# Reading the interface of a minibinder and a MOSC domain protein

The target is a MOSC domain-containing protein from Actinomycetes, possibly a single domain of it. Its site combines exposed strand edges, hydrophobic patches and several arginines.

Target sequence: MAGRALAVGSPEGTFFDFAPVHVMTTSTLTRVAALAPSGSAQAERYRPNIVLRTPLTQGFAENDWIDRTLHVGTGLVLRVIARTPRCAIPTLAHGTLPADTAALRVLAEHNRVIPMESMGPQPCAGVYGQVLRPGRIRLGDPVHWA

The starting minibinder, 68 residues long: QKEEVLGIYVPGHKYKEVEIKEVGPQTPEYALADVEDDIEIFKENGVEVPQSYLDREKKLKEIIKESQ

Co-folded model of the target and the binder:
Amino acid sequence: MAGRALAVGSPEGTFFDFAPVHVMTTSTLTRVAALAPSGSAQAERYRPNIVLRTPLTQGFAENDWIDRTLHVGTGLVLRVIARTPRCAIPTLAHGTLPADTAALRVLAEHNRVIPMESMGPQPCAGVYGQVLRPGRIRLGDPVHWA
Amino acid sequence: QKEEVLGIYVPGHKYKEVEIKEVGPQTPEYALADVEDDIEIFKENGVEVPQSYLDREKKLKEIIKESQ
Repeated sequence: MAGRALAVGSPEGTFFDFAPVHVMTTSTLTRVAALAPSGSAQAERYRPNIVLRTPLTQGFAENDWIDRTLHVGTGLVLRVIARTPRCAIPTLAHGTLPADTAALRVLAEHNRVIPMESMGPQPCAGVYGQVLRPGRIRLGDPVHWA
Repeated sequence: QKEEVLGIYVPGHKYKEVEIKEVGPQTPEYALADVEDDIEIFKENGVEVPQSYLDREKKLKEIIKESQ
């Protein structure tokens, strides 16, 4: 837990302890699962901080969120600043999840997009959100755009 | 069905709720913690850590030391 910027109770006096927040959607996980030989995809491989249920969208929904603000619950506000590039880490074993190269290959084949303006296309899953307004979040909290 | 929070994670742990208290862009300390978590995953899998990760770790440590 030490050194993680998302952790509540960060040391007093630091300006930047919680940025970025990694956000993924169920629509991305469902699309990855559909393209993977195993027929499954686990959020844990990608190490998001927040997973959002997005039942009315399909595919890599987060790709269209850059520069928008996301309101979570009653207080937390995030600005989406980049799509999250992925490397070999998701393909390794994660706890009880076995190694699986499809975790990256699917992204390289089907979601190679520009993470931010200064970069070329990369395999991506999810987005980074910069915290604009701190707040408490709970499972089941509503999510909407402002 | 609605758009809602389904999962909340601090790496290694699942939560029903958290409070996010700080604002701002990523700090060198956060970036260092992030790269060190990646390095640990390589080590736990018995895989040689790529040099780029070691180089980034070293650079971040230097930045933090110089800011003290």

The structures and binding outcomes here are all predictions, with no measured affinities behind them. Every mutation is in the binder, and each mutant is made from, and compared with, the best design so far.

## The first strand and its neighbours

Problem: How would you describe the impact of E4N, K16Y, T27Y and Y53V on binding?

Solution: Strongly negative, by prediction. Beforehand, binder Glu4 forms a salt bridge with target Arg53, and binder Lys16 rests against target Leu139. Asparagine cannot keep that charge pair, but the mutant has no reliable modelled placement, so no single mutation can be blamed.

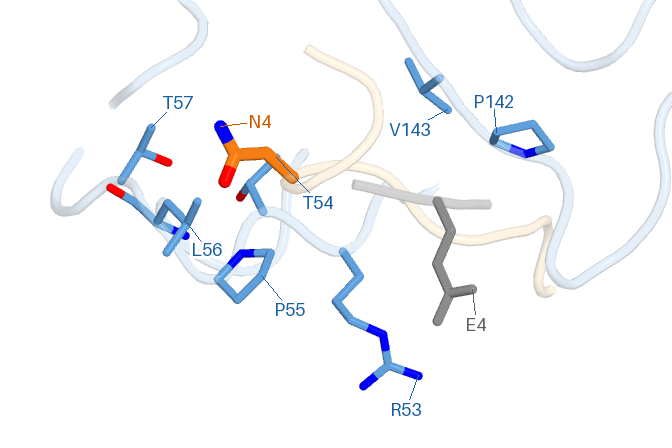
E4N near target Arg53 and Thr54, with the mutant laid onto the earlier pose; close-ups show old side chains gray, new ones orange and target residues blue. Here and below, any dashes link polar atoms that lie close in one sampled model; the text follows the consensus of the predictions, so the two can differ.

Problem: Is binding worse or better with E3D and E19D?

Solution: Neither; predicted binding is about the same. Both side chains shorten but stay acidic. Although the pose shifts, binder Asp3 still touches target Thr54, and binder Asp19 keeps the salt bridge to target Arg136.

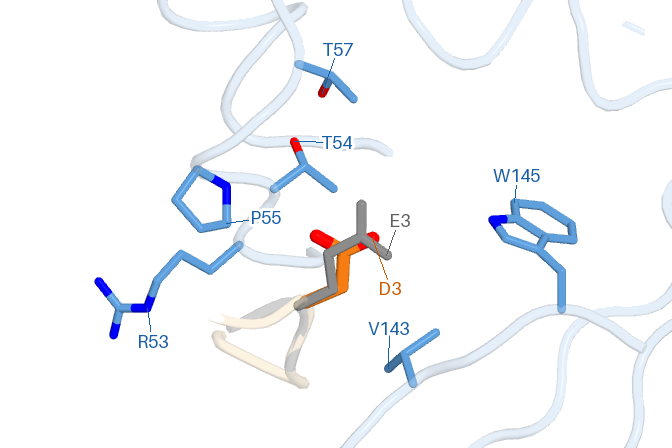
E3D beside target Thr54 and Val143.

Problem: Is binding gained or reduced with E3D, Y9F, T27L and N45F?

Solution: Greatly reduced, in the prediction. Originally, binder Tyr9 lies against target Pro48, Asn49 and Val51, while binder Asn45 hydrogen-bonds to the backbone of target Ala93. Phenylalanine removes the polar group from each. The mutant cannot be placed with confidence, though the earlier tolerance of E3D points toward the other mutations.

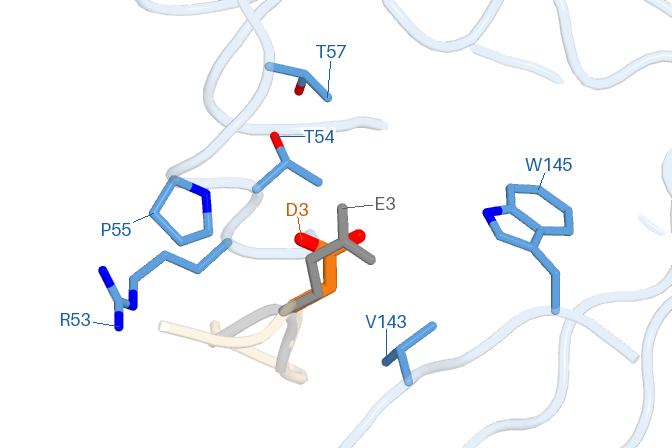
E3D with target Arg53, Thr54 and Trp145.

Problem: Suppose you are considering ordering the mutant with I8F and D34A. Does it bind better or worse than the best design so far?

Solution: Neither; it is expected to bind similarly. Binder Phe8 keeps isoleucine's contacts with target Ile137, Arg138 and Leu139 and adds target Ile50. Binder Ala34 gives up a salt bridge to target Arg47. Gain and loss may cancel, although the pose also moves.

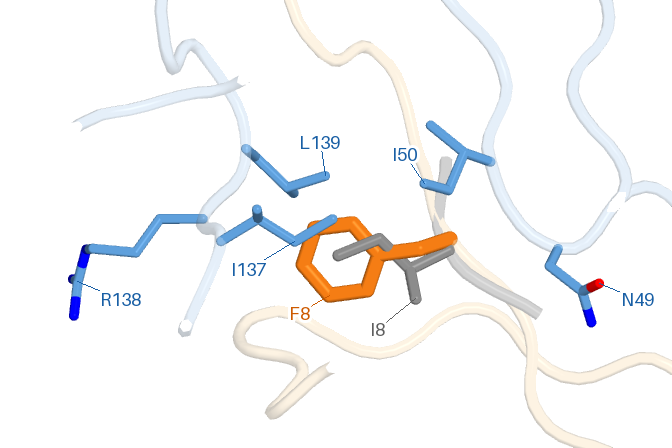
I8F among target Ile50, Ile137 and Leu139.

## The second strand and the following loop

Problem: State whether V23I with T27H is favourable or unfavourable for binding.

Solution: Neither; the pair is modelled as neutral. Binder Val23 sits against target Val131 and Pro134, whereas in the shifted pose the larger isoleucine only grazes target Phe18. Binder Glu22 now meets target Val131, perhaps compensating. Binder position 27 has no lasting contact in either form.

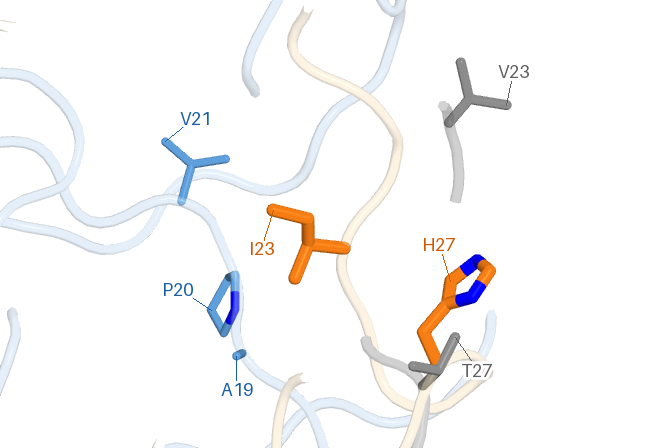
V23I and T27H near target Ala19, Pro20 and Val21, with the old binder laid onto the new pose.

Problem: What would you expect K14R, E22R, T27I and D34M to do to binding strength, if anything?

Solution: Probably nothing, the prediction says. Binder Ile27 gains contact with target Asp17 and Ala19, while uncharged binder Met34 loses the salt bridge to target Arg47. The new arginines only skim the target. The starting sequence remains the best design so far.

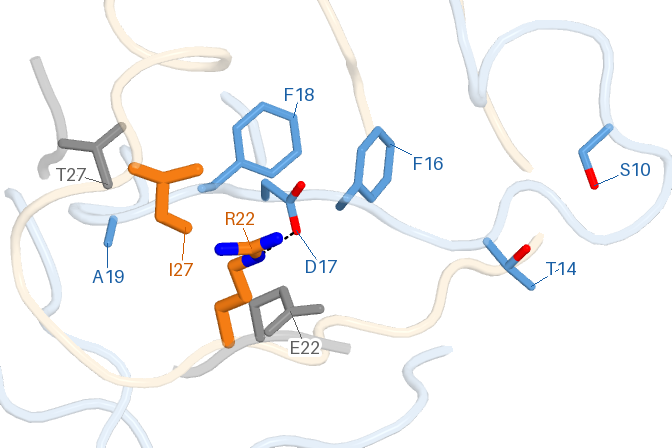
E22R and T27I near target Asp17, Phe18 and Ala19.

## Along both strand edges

Problem: How would you describe the impact of V5I and I63K on binding?

Solution: Positive, by prediction, and both are carried forward. In the first strand, binder Ile5 keeps valine's backbone hydrogen bonds to target Gly140 and Asp141 and reaches the hydrophobic target residues Ile50, Val72 and Ile137. Binder Lys63, in the second helix, merely brushes target Asp17.

The pose shifts too: binder Tyr15 now meets target Glu44, Arg47 and Pro48, and binder Lys16 leaves target Leu139. Fuller hydrophobic packing may help, but neither mutation is tested alone.

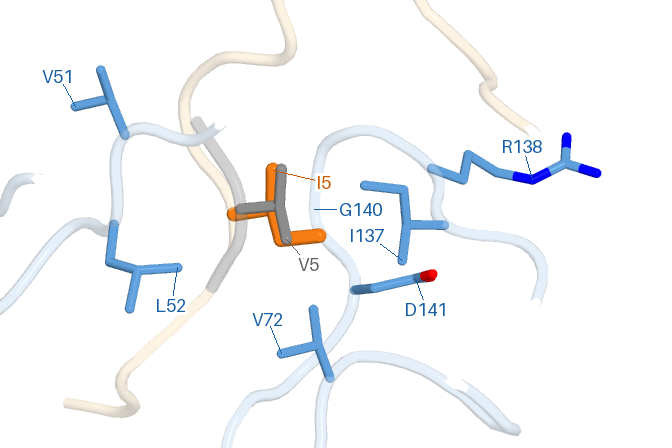
V5I beside target Val72, Ile137 and Asp141.

Problem: Is binding worse or better with E3F and A31I?

Solution: Worse, as modelled. Binder Phe3 adds contacts with target Trp65, Val143 and Trp145, which suit an aromatic ring. In the first helix, however, binder Ile31 loses alanine's contact with target Ala19, and the pose changes. The branched side chain may fit poorly there, outweighing the added packing.

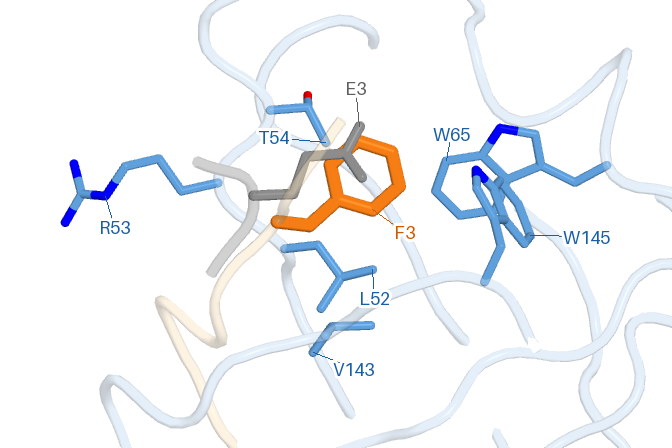
E3F near target Trp65, Val143 and Trp145.

Problem: Is binding gained or reduced with K21R and E22R?

Solution: Reduced, in the prediction. In the current pose, binder Lys21 pairs its backbone with target Ile137, and binder Glu22 forms a salt bridge with target Arg136. The arginines instead lie by target Phe15, Phe16 and Asp17. Charge repulsion may displace the strand; when E22R is tolerated in the earlier pose, it has no salt bridge to break.

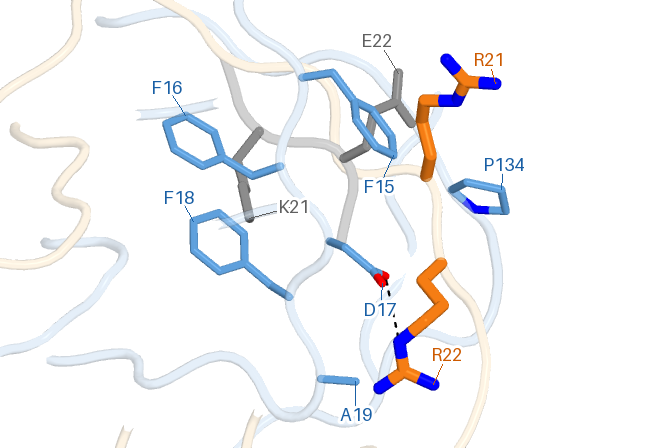
K21R and E22R near target Phe15, Phe16 and Asp17, with the old binder laid onto the new pose.

Problem: Before ordering the mutant with E3F, I20E, D38E and R56Y, would you expect it to bind better or worse than the best design so far?

Solution: Better; predicted binding improves, and all four are kept. Binder Phe3 again reaches target Trp65 and Trp145. Binder Glu20 replaces a hydrophobic contact with a salt bridge to target Arg136. The longer binder Glu38 retains its salt bridge to target Arg47 and now also lies along that side chain, while binder Tyr56 trades a hydrogen bond to the backbone of target Phe16 for packing against it. Each change is chemically plausible, but their shares cannot be separated.

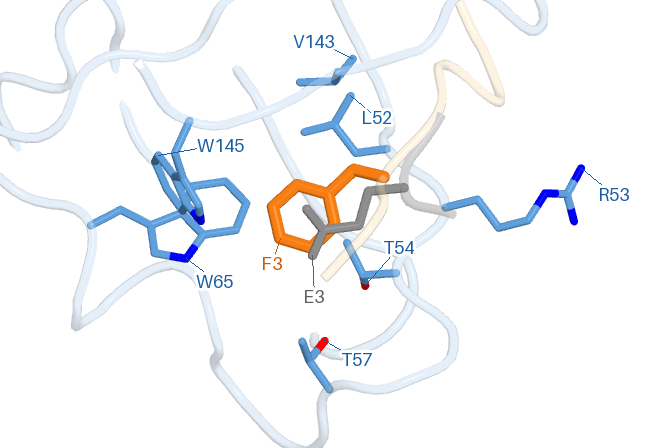
E3F with target Thr54, Trp65 and Trp145.

Problem: State whether I5V with Y15H is favourable or unfavourable for binding.

Solution: Neither; it looks neutral in the prediction. Binder Val5 withdraws from target Ile50, Val72 and Ile137. Binder His15 loses tyrosine's contact with target Glu44 but adds a hydrogen bond to the backbone of target Arg47. Either histidine compensates, or isoleucine's extra reach matters less than it first seems.

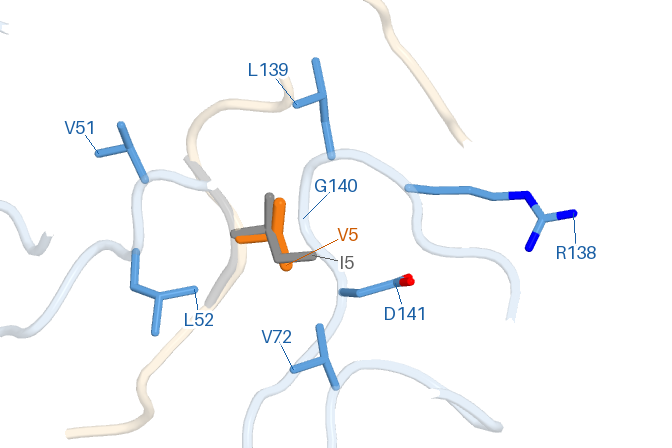
I5V near target Val72, Leu139 and Asp141.

Problem: What, if anything, should F3I and F42L do to binding strength?

Solution: Probably nothing, as computed. Binder Ile3 leaves the target tryptophans but finds target Leu52 and keeps its backbone bond to target Val143. Binder Leu42 only just reaches target Ile89 and Leu92, where phenylalanine makes firm contact. Smaller hydrophobic side chains seem tolerable at both positions.

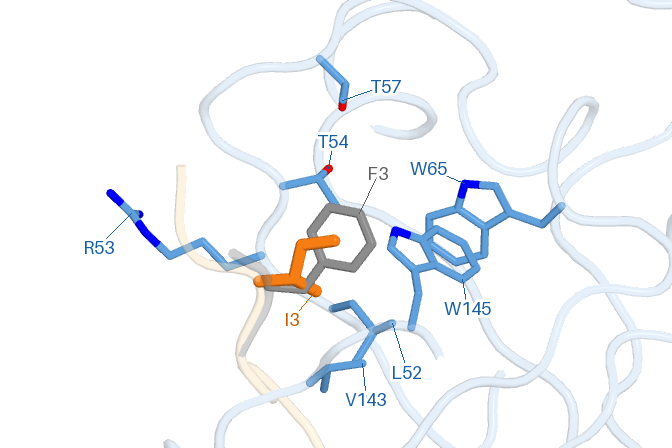
F3I beside target Leu52, Thr54 and Val143.

## Around the target's arginines

Problem: How would you describe the impact of E22D and Y53E on binding?

Solution: Negligible, by prediction. Binder Asp22 preserves the salt bridge to target Arg136, suggesting that charge matters more than length here. Binder Tyr53 hardly reaches target Val8 and Ile89, so little is at stake when glutamate loses those contacts.

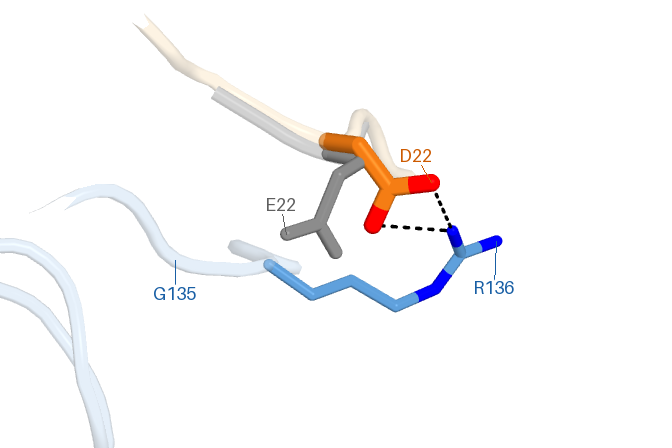
E22D beside target Gly135 and Arg136.

Problem: Is binding worse or better with E19R and Y53I?

Solution: Neither; modelled binding is essentially unchanged. Binder residue 19 now hydrogen-bonds to target Leu139 through its backbone, which probably explains why it tolerates a charge reversal. Binder Ile53 makes no lasting contact.

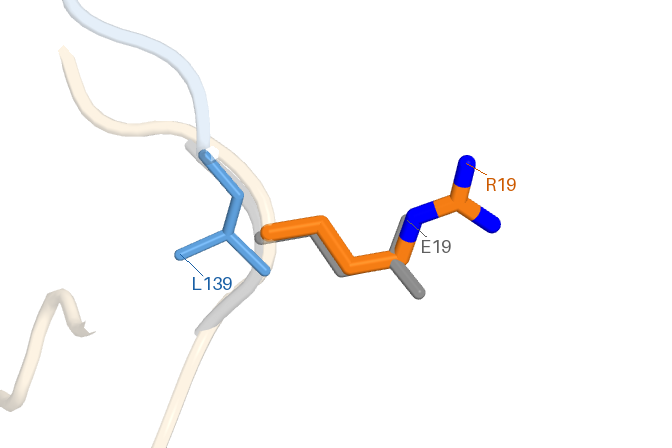
E19R next to target Leu139.

Problem: You could order the mutant with E4A, E20N, Q26K and Y53L. Does it bind better or worse than the best design so far?

Solution: Neither; the prediction is about the same. Binder Ala4 loses the salt bridge to target Arg53 but keeps the backbone bond, and binder Asn20 holds target Arg136 by a hydrogen bond instead of a charge pair. The salt bridge from binder Glu38 also goes. New hydrogen bonds from binder Lys26 to target Pro20 and Asn49 may offset these losses, while binder Leu53 meets target Met1.

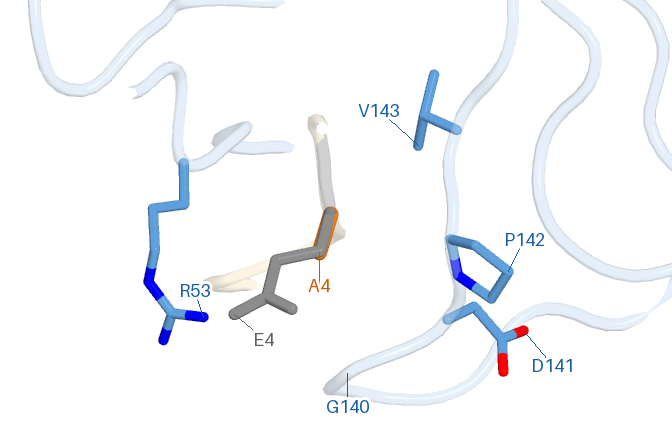
E4A near target Arg53 and Gly140.

Problem: And if you order P28G with E38K, should you expect better or worse binding?

Solution: Worse; predicted binding drops. Binder Lys38 still touches target Ile89, but neither it nor binder Asp34 pairs with target Arg47. Since the previous mutant tolerates losing the bridge from position 38, the added positive charge is a likelier cause than that loss alone. Binder Gly28, like the proline, has no steady contact, but it could loosen the first helix.

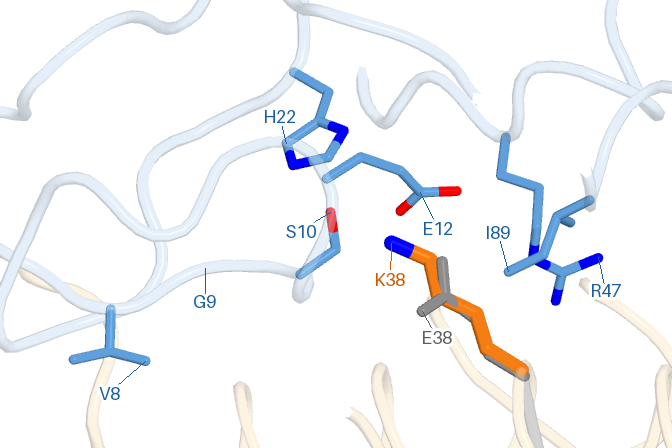
E38K near target Arg47 and Ile89.

## The binder's N-terminal segment

Problem: State whether F3W with E19P is favourable or unfavourable for binding.

Solution: Favourable, as predicted, and both are carried forward. The larger ring of binder Trp3 keeps phenylalanine's contacts and adds target Thr57. Binder Pro19 no longer lies against target Leu139 but retains the backbone bond to it. Broader packing, a stiffer loop or both could account for the gain.

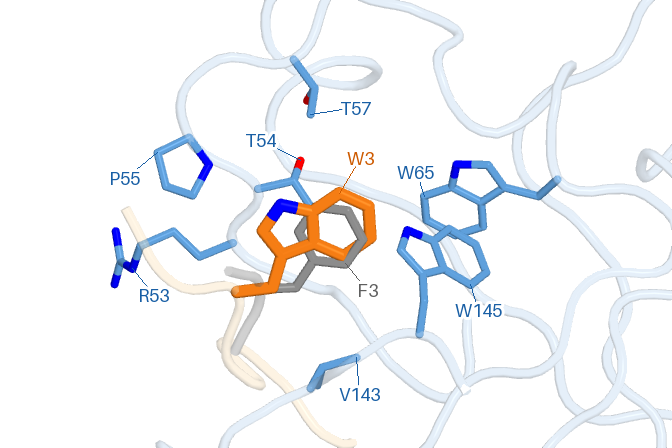
F3W among target Thr57, Trp65 and Trp145.

Problem: What would you expect K2I, L6Y, E22Q and T27I to do to binding strength, if anything?

Solution: Probably weaken it, according to the prediction. Binder Gln22 stays against target Arg136 but loses the salt bridge. Binder Tyr6 adds target Thr26 and Leu52 to leucine's contacts, yet binder Trp3 loses target Thr57 and binder Ile5 loses target Ile50. Both new isoleucines remain peripheral. The missing charge or crowding along the first strand may be responsible.

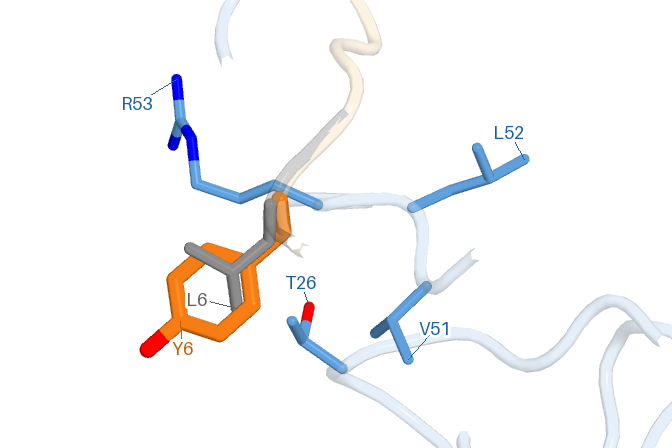
L6Y beside target Thr26, Val51, Leu52 and Arg53.

## The whole interface

The best design overall carries E3W, V5I, E19P, I20E, D38E, R56Y and I63K. It is predicted to bind far better than the start, with a confidently modelled interface.

Final sequence: QKWEILGIYVPGHKYKEVPEKEVGPQTPEYALADVEDEIEIFKENGVEVPQSYLDYEKKLKEKIKESQ

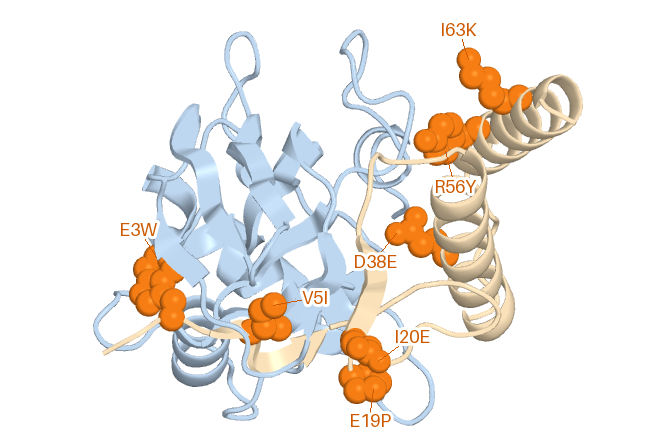
The final complex, with the target pale blue, the binder pale orange and side chains that differ from the start as orange spheres.

Because mutations come in groups, the preferences at single positions are inferences. The predictions favour backbone pairing on two edges: binder residues 4 to 9 along target Asn49, Val51 and Arg53, and binder residues 19 to 23 along target Gly135, Ile137 and Leu139.

They also favour a hydrophobic side chain at binder position 3, with tryptophan against target Trp65 and Trp145 in the best design. Binder positions 5, 6 and 8 supply hydrophobic packing along the strand, and 41 and 42 cover target Ile89 and Leu92. Acidic side chains suit binder positions 20 and 22, facing target Arg136, and 34, 37 and 38, facing target Arg47, although some of these salt bridges appear dispensable.

In the final pose, the predictions argue against removing the negative charge at binder position 22 or placing a positive one at 38, and more tentatively against extra bulk at 6 or 31.